Substitutions in a nanobody directed at a bacterial plasmid maintenance system antidote-like protein

The binder covered a mostly helical surface of its target, a bacterial plasmid maintenance system antidote-like protein, where glutamates lay beside nonpolar side chains and a short loop.

The target sequence was: MESADLIPPVHPGEILKEEFLKELGLSHHSLAQSLGVAQRRVDEILEGRSDVDADMALRLARFFGMSPEFWMGIQNHYDLDTAEQKFRSELEAITPLAAPH

The binder, a nanobody (VHH), started as: QVQLVESGGGLVQPGGSLRLSCAASGRTEDIRILNWVRQPPGKGLEWVSGIIFRYDAIVYADSVEGRFTIIRDNDKKMVYLQMTSLKTEDTAVYYCAKDINYFGGRRVPEISEGQGTQVTVSS

Backbone model:
């Protein structure tokens, strides 16, 4: 059950696959060659097993013409949303520094 | 075929606010990504913010994060850019564009034929 106010986390690999590779007809191999990286590195991102780090964000931005901040922003949102879901109880146990009395 | 029309620009003082509008018409279901980009005087295009509609994923350039907000109104087929705490560096013509990269000299985006909307921030 999902409310309209919830935004599910999306891994940057899914955006790369669905909104870029499929639309442009690019293979994993062709992308890896163009980025100058091992295909395994691309595959792990596309499968959601590895992060887009700064190095990869710069390569993707150079190749596709988007800003590195586009990719890093998606990764940041994914990381924060995923961690909040995973560690909610631990996070709720933290008392804010300025909590009212 | 999709048409995008920007509006809402104007003159404001530093620290002020504006809300830009991007009205979409035509085959709006074909828009996958909508971007706000800007062109400061005498400079190239600079990506500001984007929304990926399938996921409702919104991302911002570091220079505007915390100050600008994308607001989506699906019923009206509108996307807004709410700008606050405006600085003189935000002075630019602002465009909304679909699916287009704007960096590295690739492409002129499919920018609205309405020629963008001017935002001028000056004291």
């Amino acid at each position: 059950m999902e409310s309209a106010d919830l935004i599910p986390p999306v891994h940057p690999g899914e955006i790369l696959k669905e909104e870029f590779l499929k639309e442009l007809g690019l293979s994993h191999h062709s992308l890896a060659q163009s980025l100058g990286v091992a295909q395994r590195r691309v595959d792990e991102i596309l499968e959601g097993r590895s992060d887009v780090d700064a190095d990869m964000a710069l390569r993707l931005a150079r190749f596709f013409g988007m800003s590195p901040e586009f990719w890093m922003g998606i990764q940041n949102h994914y990381d924060l949303d995923t961690a909040e879901q995973k560690f909610r109880s631990e996070l709720e146990a933290i008392t804010p520094l300025a909590a009212p009395h | 075929q999709v048409q995008l029309v920007e509006s809402g620009g104007g003159l404001v003082q530093p620290g002020g606010s504006l809300r830009l509008s991007c009205a979409a018409s035509g085959r709006t279901e074909d828009i996958r990504i909508l971007n706000w980009v800007r062109q400061p005087p005498g400079k190239g295009l600079e990506w500001v913010s984007g929304i990926i509609f399938r996921y409702d994923a919104i991302v911002y350039a570091d220079s505007v994060e915390g100050r600008f907000t994308i607001i989506r109104d699906n019923d009206k087929k509108m996307v807004y850019l709410q700008m606050t705490s405006l600085k003189t560096e935000d002075t630019a013509v602002y465009y909304c564009a679909k699916d287009i990269n704007y960096f590295g000299g690739r492409r002129v985006p499919e920018i609205s034929e309405g020629q963008g909307t001017q935002v001028t921030v000056s004291s």

Structures and outcomes were all computed, with each effect judged from the predicted interface and nothing measured in a laboratory. Numbering is sequential along each chain rather than by an antibody scheme, and residues are the binder's unless marked as the target's. Each mutant was made from, and compared with, the best design so far, called the template.

The first substitution, I58->T, replaced an isoleucine that only grazed target H77. The mutant ranked about level with the template and was not kept. Threonine made no lasting contact, suggesting that the original side chain contributed little.

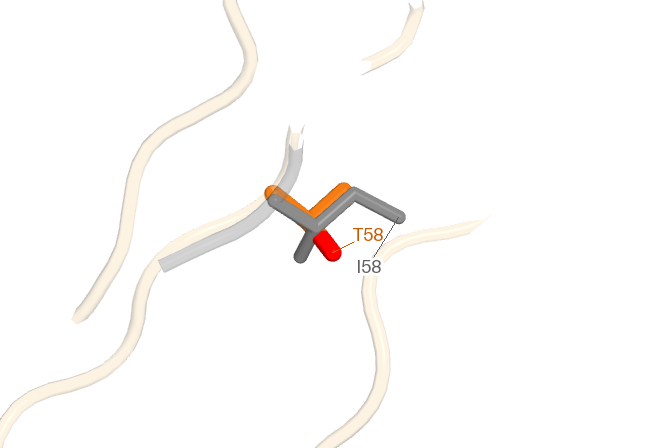
The I58->T site, with the old side chain gray and the new one orange; target residues, blue in close-ups, are too distant to appear here. Each close-up shows one of several predicted models, with close polar atoms joined by dashes; some don't hold up in repeat predictions, and the text doesn't count them.

V59->L altered a valine resting on target F70, G73 and I74, while F103->S removed a ring lying against target M66, at a position sharing a backbone hydrogen bond with target G65. The calculation disfavored the pair. Leucine kept the same neighbors whereas serine lost its contacts, so position 103 was the likelier cause.

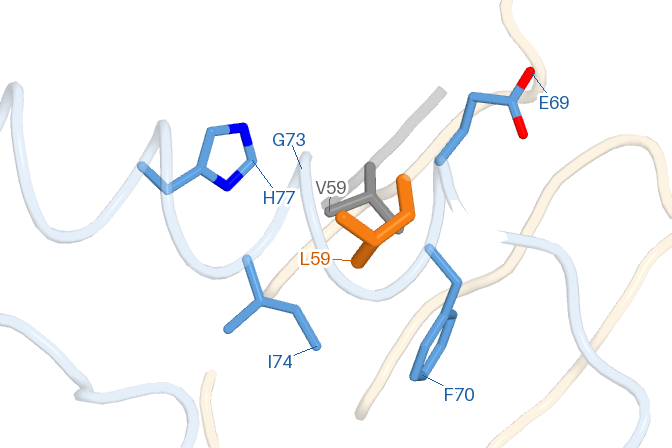
V59->L beside target F70, G73 and I74.

Y55->W was combined with Y102->K. Y55 had lain against target V10, E14 and I15 and hydrogen-bonded to that glutamate, while Y102 brushed target G65. This mutant ranked far worse and could not be placed reliably on the target. Losing the Y55 hydroxyl may have mattered, but the two substitutions were not separated.

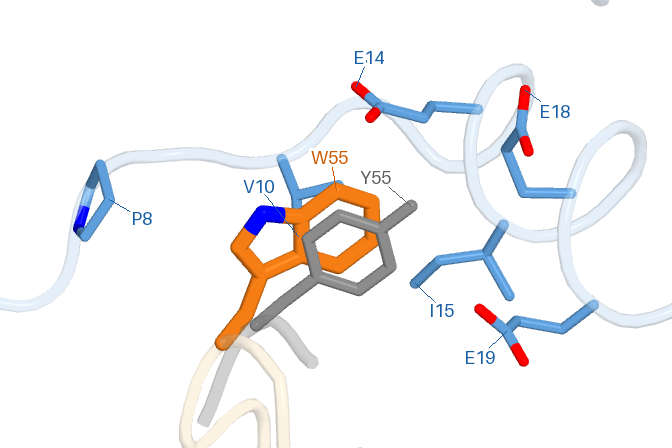
Y55->W laid onto the template's pose, near target V10, E14, I15 and E19.

D56->W exchanged an aspartate touching target I7 for a bulky aromatic residue. The calculation was indifferent, and the template was retained. Tryptophan found no steady partner, so that contact appeared dispensable.

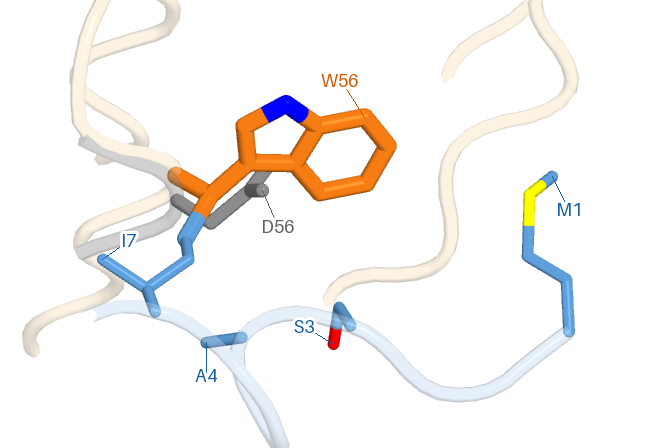
D56->W near target M1, S3, A4 and I7.

R32->I and N101->T came next. R32 had formed salt bridges with target E19 and E23 and a hydrogen bond to the former's backbone; N101 skimmed target F64, G65 and M66. The result was a far poorer predicted binder with no dependable docking position. Isoleucine cannot pair with glutamates, a plausible reason for the loss.

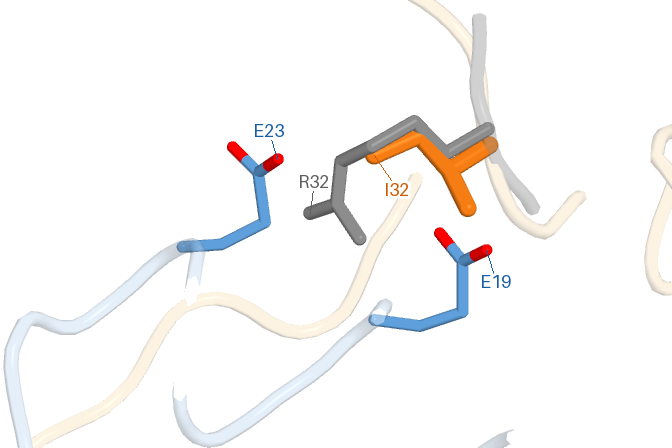
R32->I facing target E19 and E23.

R32->V and N101->L replaced the same salt-bridging arginine and lightly touching asparagine. The mutant ranked far worse, and its placement was uncertain. Loss of the positive charge was again suspected, although position 101 had changed both times.

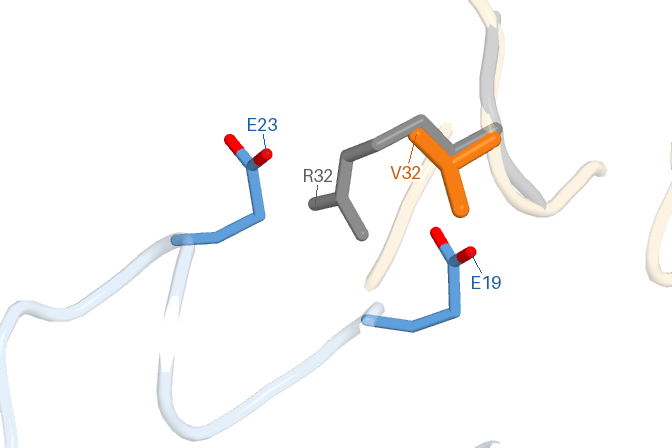
R32->V superimposed on the template's pose, with target E19 and E23.

R32->G and I33->G removed both the arginine's link to the target glutamates and an isoleucine set against target F20. The calculation strongly disfavored this mutant and settled on no clear complex. Besides deleting contacts, adjacent glycines may have loosened the binder's loop.

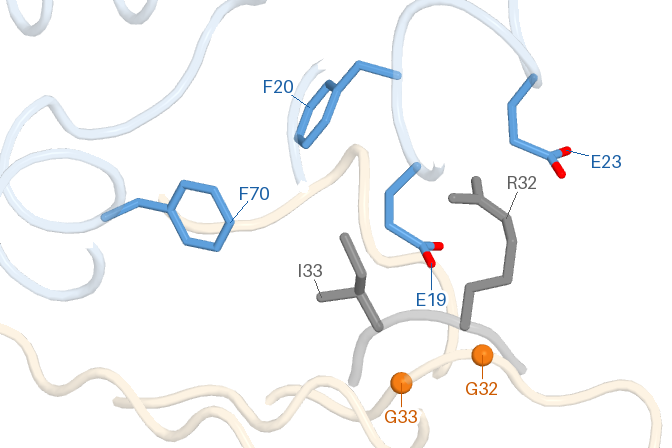
R32->G and I33->G with target E19, F20, E23 and F70.

I33->F enlarged the residue touching target F20, and R106->P replaced one in glancing contact with target F63. Together they ranked worse. Phenylalanine lay against target E19 instead, and proline had no steady contact. The ring may have fitted the nonpolar site poorly, though proline could also have contributed.

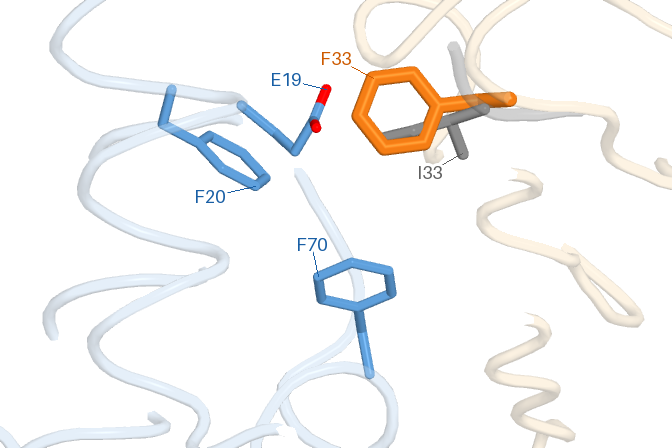
I33->F among target E19, F20 and F70.

I100->E changed a residue that just reached target M66, and G104->P a glycine without a regular partner. The mutant was favored by the calculation and became the template. P104 rested on target G65, while E100 only grazed target F20, F64 and M66. Elsewhere, I33 gained contact with target F70, and Y102 with target M66. Proline may have stiffened the loop in a useful shape, but neither substitution could be credited alone.

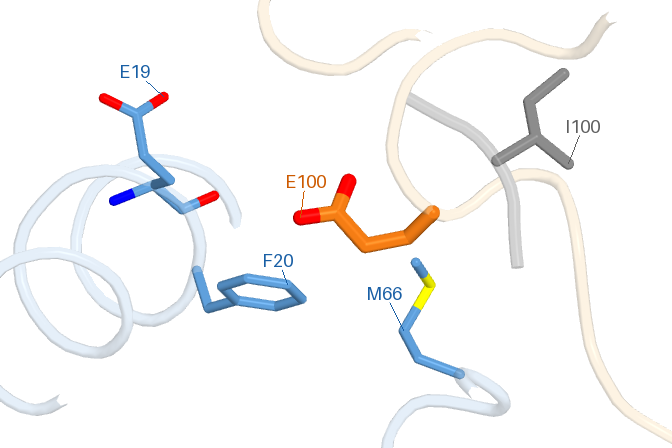
I100->E near target E19, F20 and M66.

R32->Y and F103->Y replaced the arginine paired with target E19 and E23 and a phenylalanine now against target F64 and G65. This was a far poorer predicted binder, lacking a reliable placement. The lost charge, a hydroxyl added beside nonpolar surface, or both could have been responsible.

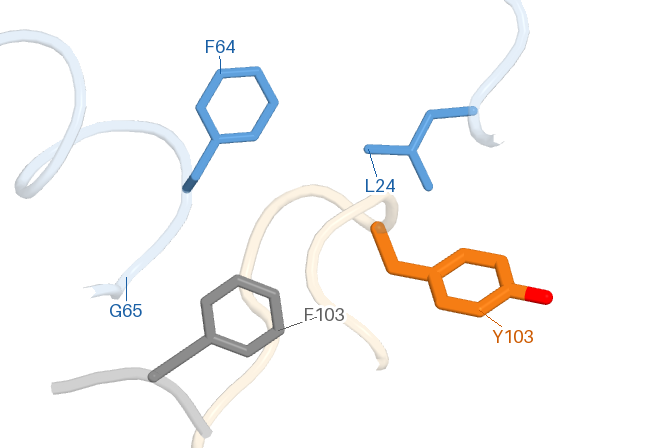
F103->Y laid onto the template's pose, beside target L24, F64 and G65.

R32->E alone reversed the charge facing target E19 and E23. It ranked far worse. No convincing complex emerged, consistent with repulsion where there had been salt bridges.

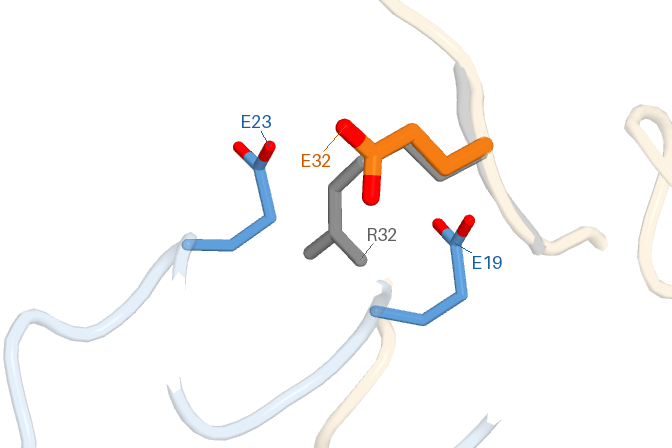
R32->E superimposed on the template's pose, opposite target E19 and E23.

A57->L lengthened a side chain that had no sustained contact with the target. The mutant was a better predicted binder and was carried forward. Leucine reached target I74 and H77, probably covering surface that alanine was too short to bury.

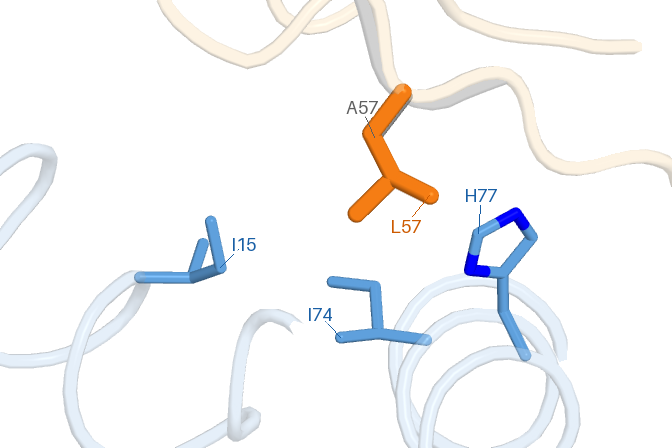
A57->L with target I15, I74 and H77.

R32->Y was then made singly, replacing the arginine that still paired with target E19 and E23. The calculation disfavored it. Tyrosine touched and hydrogen-bonded to target E23, and P104 gained contact with target F63, but a neutral donor apparently could not make up for the salt bridges. The loss was milder than alongside F103->Y, although the templates differed.

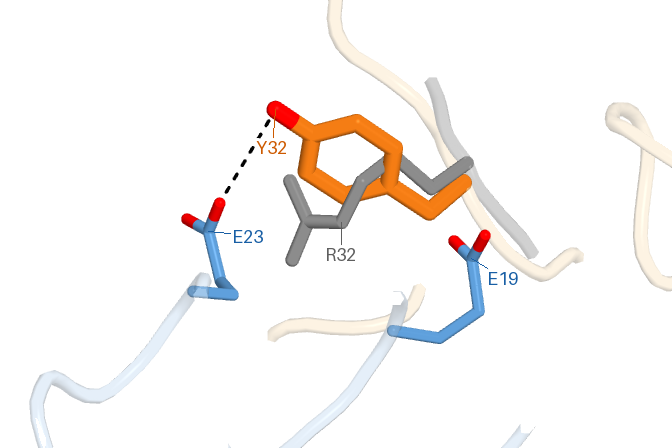
R32->Y next to target E19 and E23.

D56->G and I111->V changed two residues with no stable target contact in this template. The mutant ranked better, and both substitutions were kept. Neither new residue engaged the target, so direct contacts did not explain the gain. However, E100 now met target L24, and N101 formed a backbone hydrogen bond with target F64, perhaps through an indirect adjustment of the binder's loops.

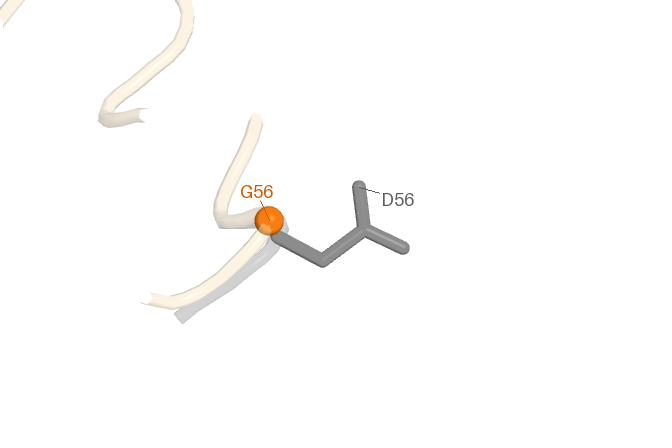
The D56->G site, with no target residue near enough to draw.

L57->D altered the leucine on target I74 and H77, and I58->V a residue whose backbone hydrogen-bonded to that histidine. The pair was strongly disfavored by the calculation. Aspartate hydrogen-bonded to target H77 but gave up the nonpolar contacts, and valine only brushed the histidine. A charge probably suited this patch poorly, though the lost backbone bond may also have counted.

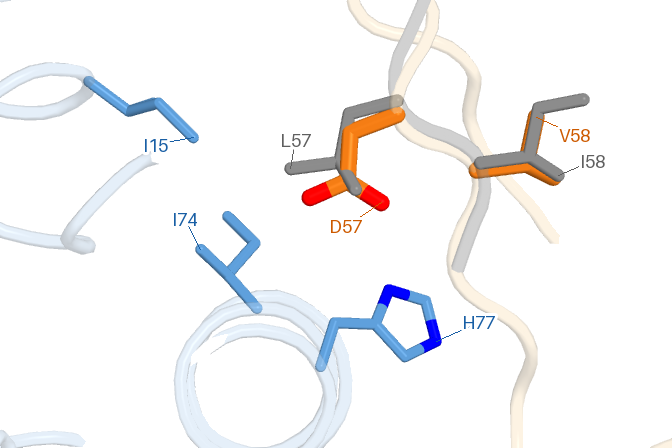
L57->D and I58->V beside target I15, I74 and H77.

I33->R replaced the isoleucine against target F20 and F70, while Y55->W replaced the tyrosine spanning target V10, E14, I15 and E19. The mutant ranked far worse. R33 formed a salt bridge with target E19 and bonded to its backbone. W55 added contact with target E18 and moved its hydrogen bond from target E14 to target E19.

Meanwhile, R32 lost its bond to the backbone of target E19, R54 switched its salt bridge from that glutamate to target E18, and I52 left target I74. Gains by R32 with target E23 and by L57 with target I15 did not compensate. Competition for one glutamate and the loss of nonpolar contact were plausible causes.

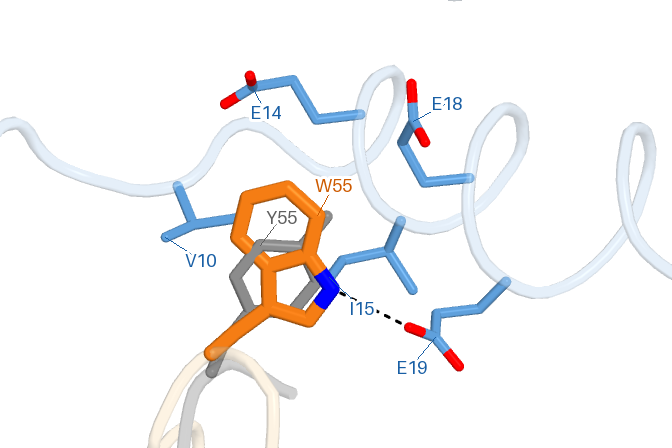
Y55->W amid target V10, E14, I15, E18 and E19.

R54->Y removed an arginine that lay against target E19 and formed a salt bridge with it. The mutant was a far poorer predicted binder and could not be positioned with confidence. As a single substitution, it pointed to a need for positive charge here.

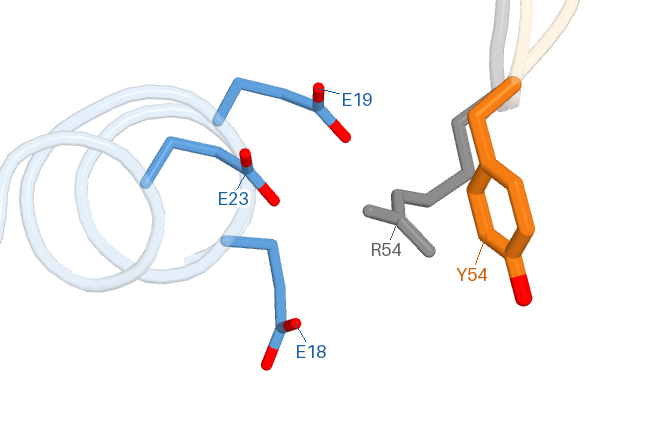
R54->Y laid onto the template's pose, near target E18, E19 and E23.

The best design overall carried D56->G, A57->L, I100->E, G104->P and I111->V. It ranked far better than the start, and its interface was predicted with confidence.

Its sequence was: QVQLVESGGGLVQPGGSLRLSCAASGRTEDIRILNWVRQPPGKGLEWVSGIIFRYGLIVYADSVEGRFTIIRDNDKKMVYLQMTSLKTEDTAVYYCAKDENYFPGRRVPEVSEGQGTQVTVSS

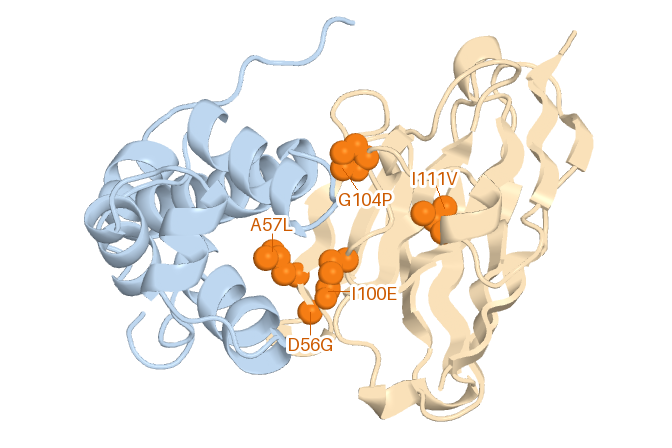
The whole final complex, with the target pale blue, the binder pale orange and side chains differing from the start as orange spheres.

The predictions favored arginines at positions 32 and 54 facing the acidic patch around target E19 and E23, with Y55 hydrogen-bonding to target E14. Every mutant that replaced one of these ranked worse, although Y55 was never changed alone. The target's nonpolar surface around I15, F20, F70 and I74 was covered by the binder's I33, W47, I52 and V59, and leucine was preferred at position 57, where it reached target I74 and H77.

Along target F64 to M66, the favored design used backbone hydrogen bonds from binder residues 101 to 103, kept F103, and carried E100 with P104. Position 56 tolerated very different sizes, with glycine favored in company with V111. The predictions argued against removing either arginine or putting an acid at position 32. Less certainly, since the evidence came from paired substitutions, they also argued against glycine, bulk or charge at 33, an acid at 57, and serine or tyrosine in place of the nonpolar ring at 103.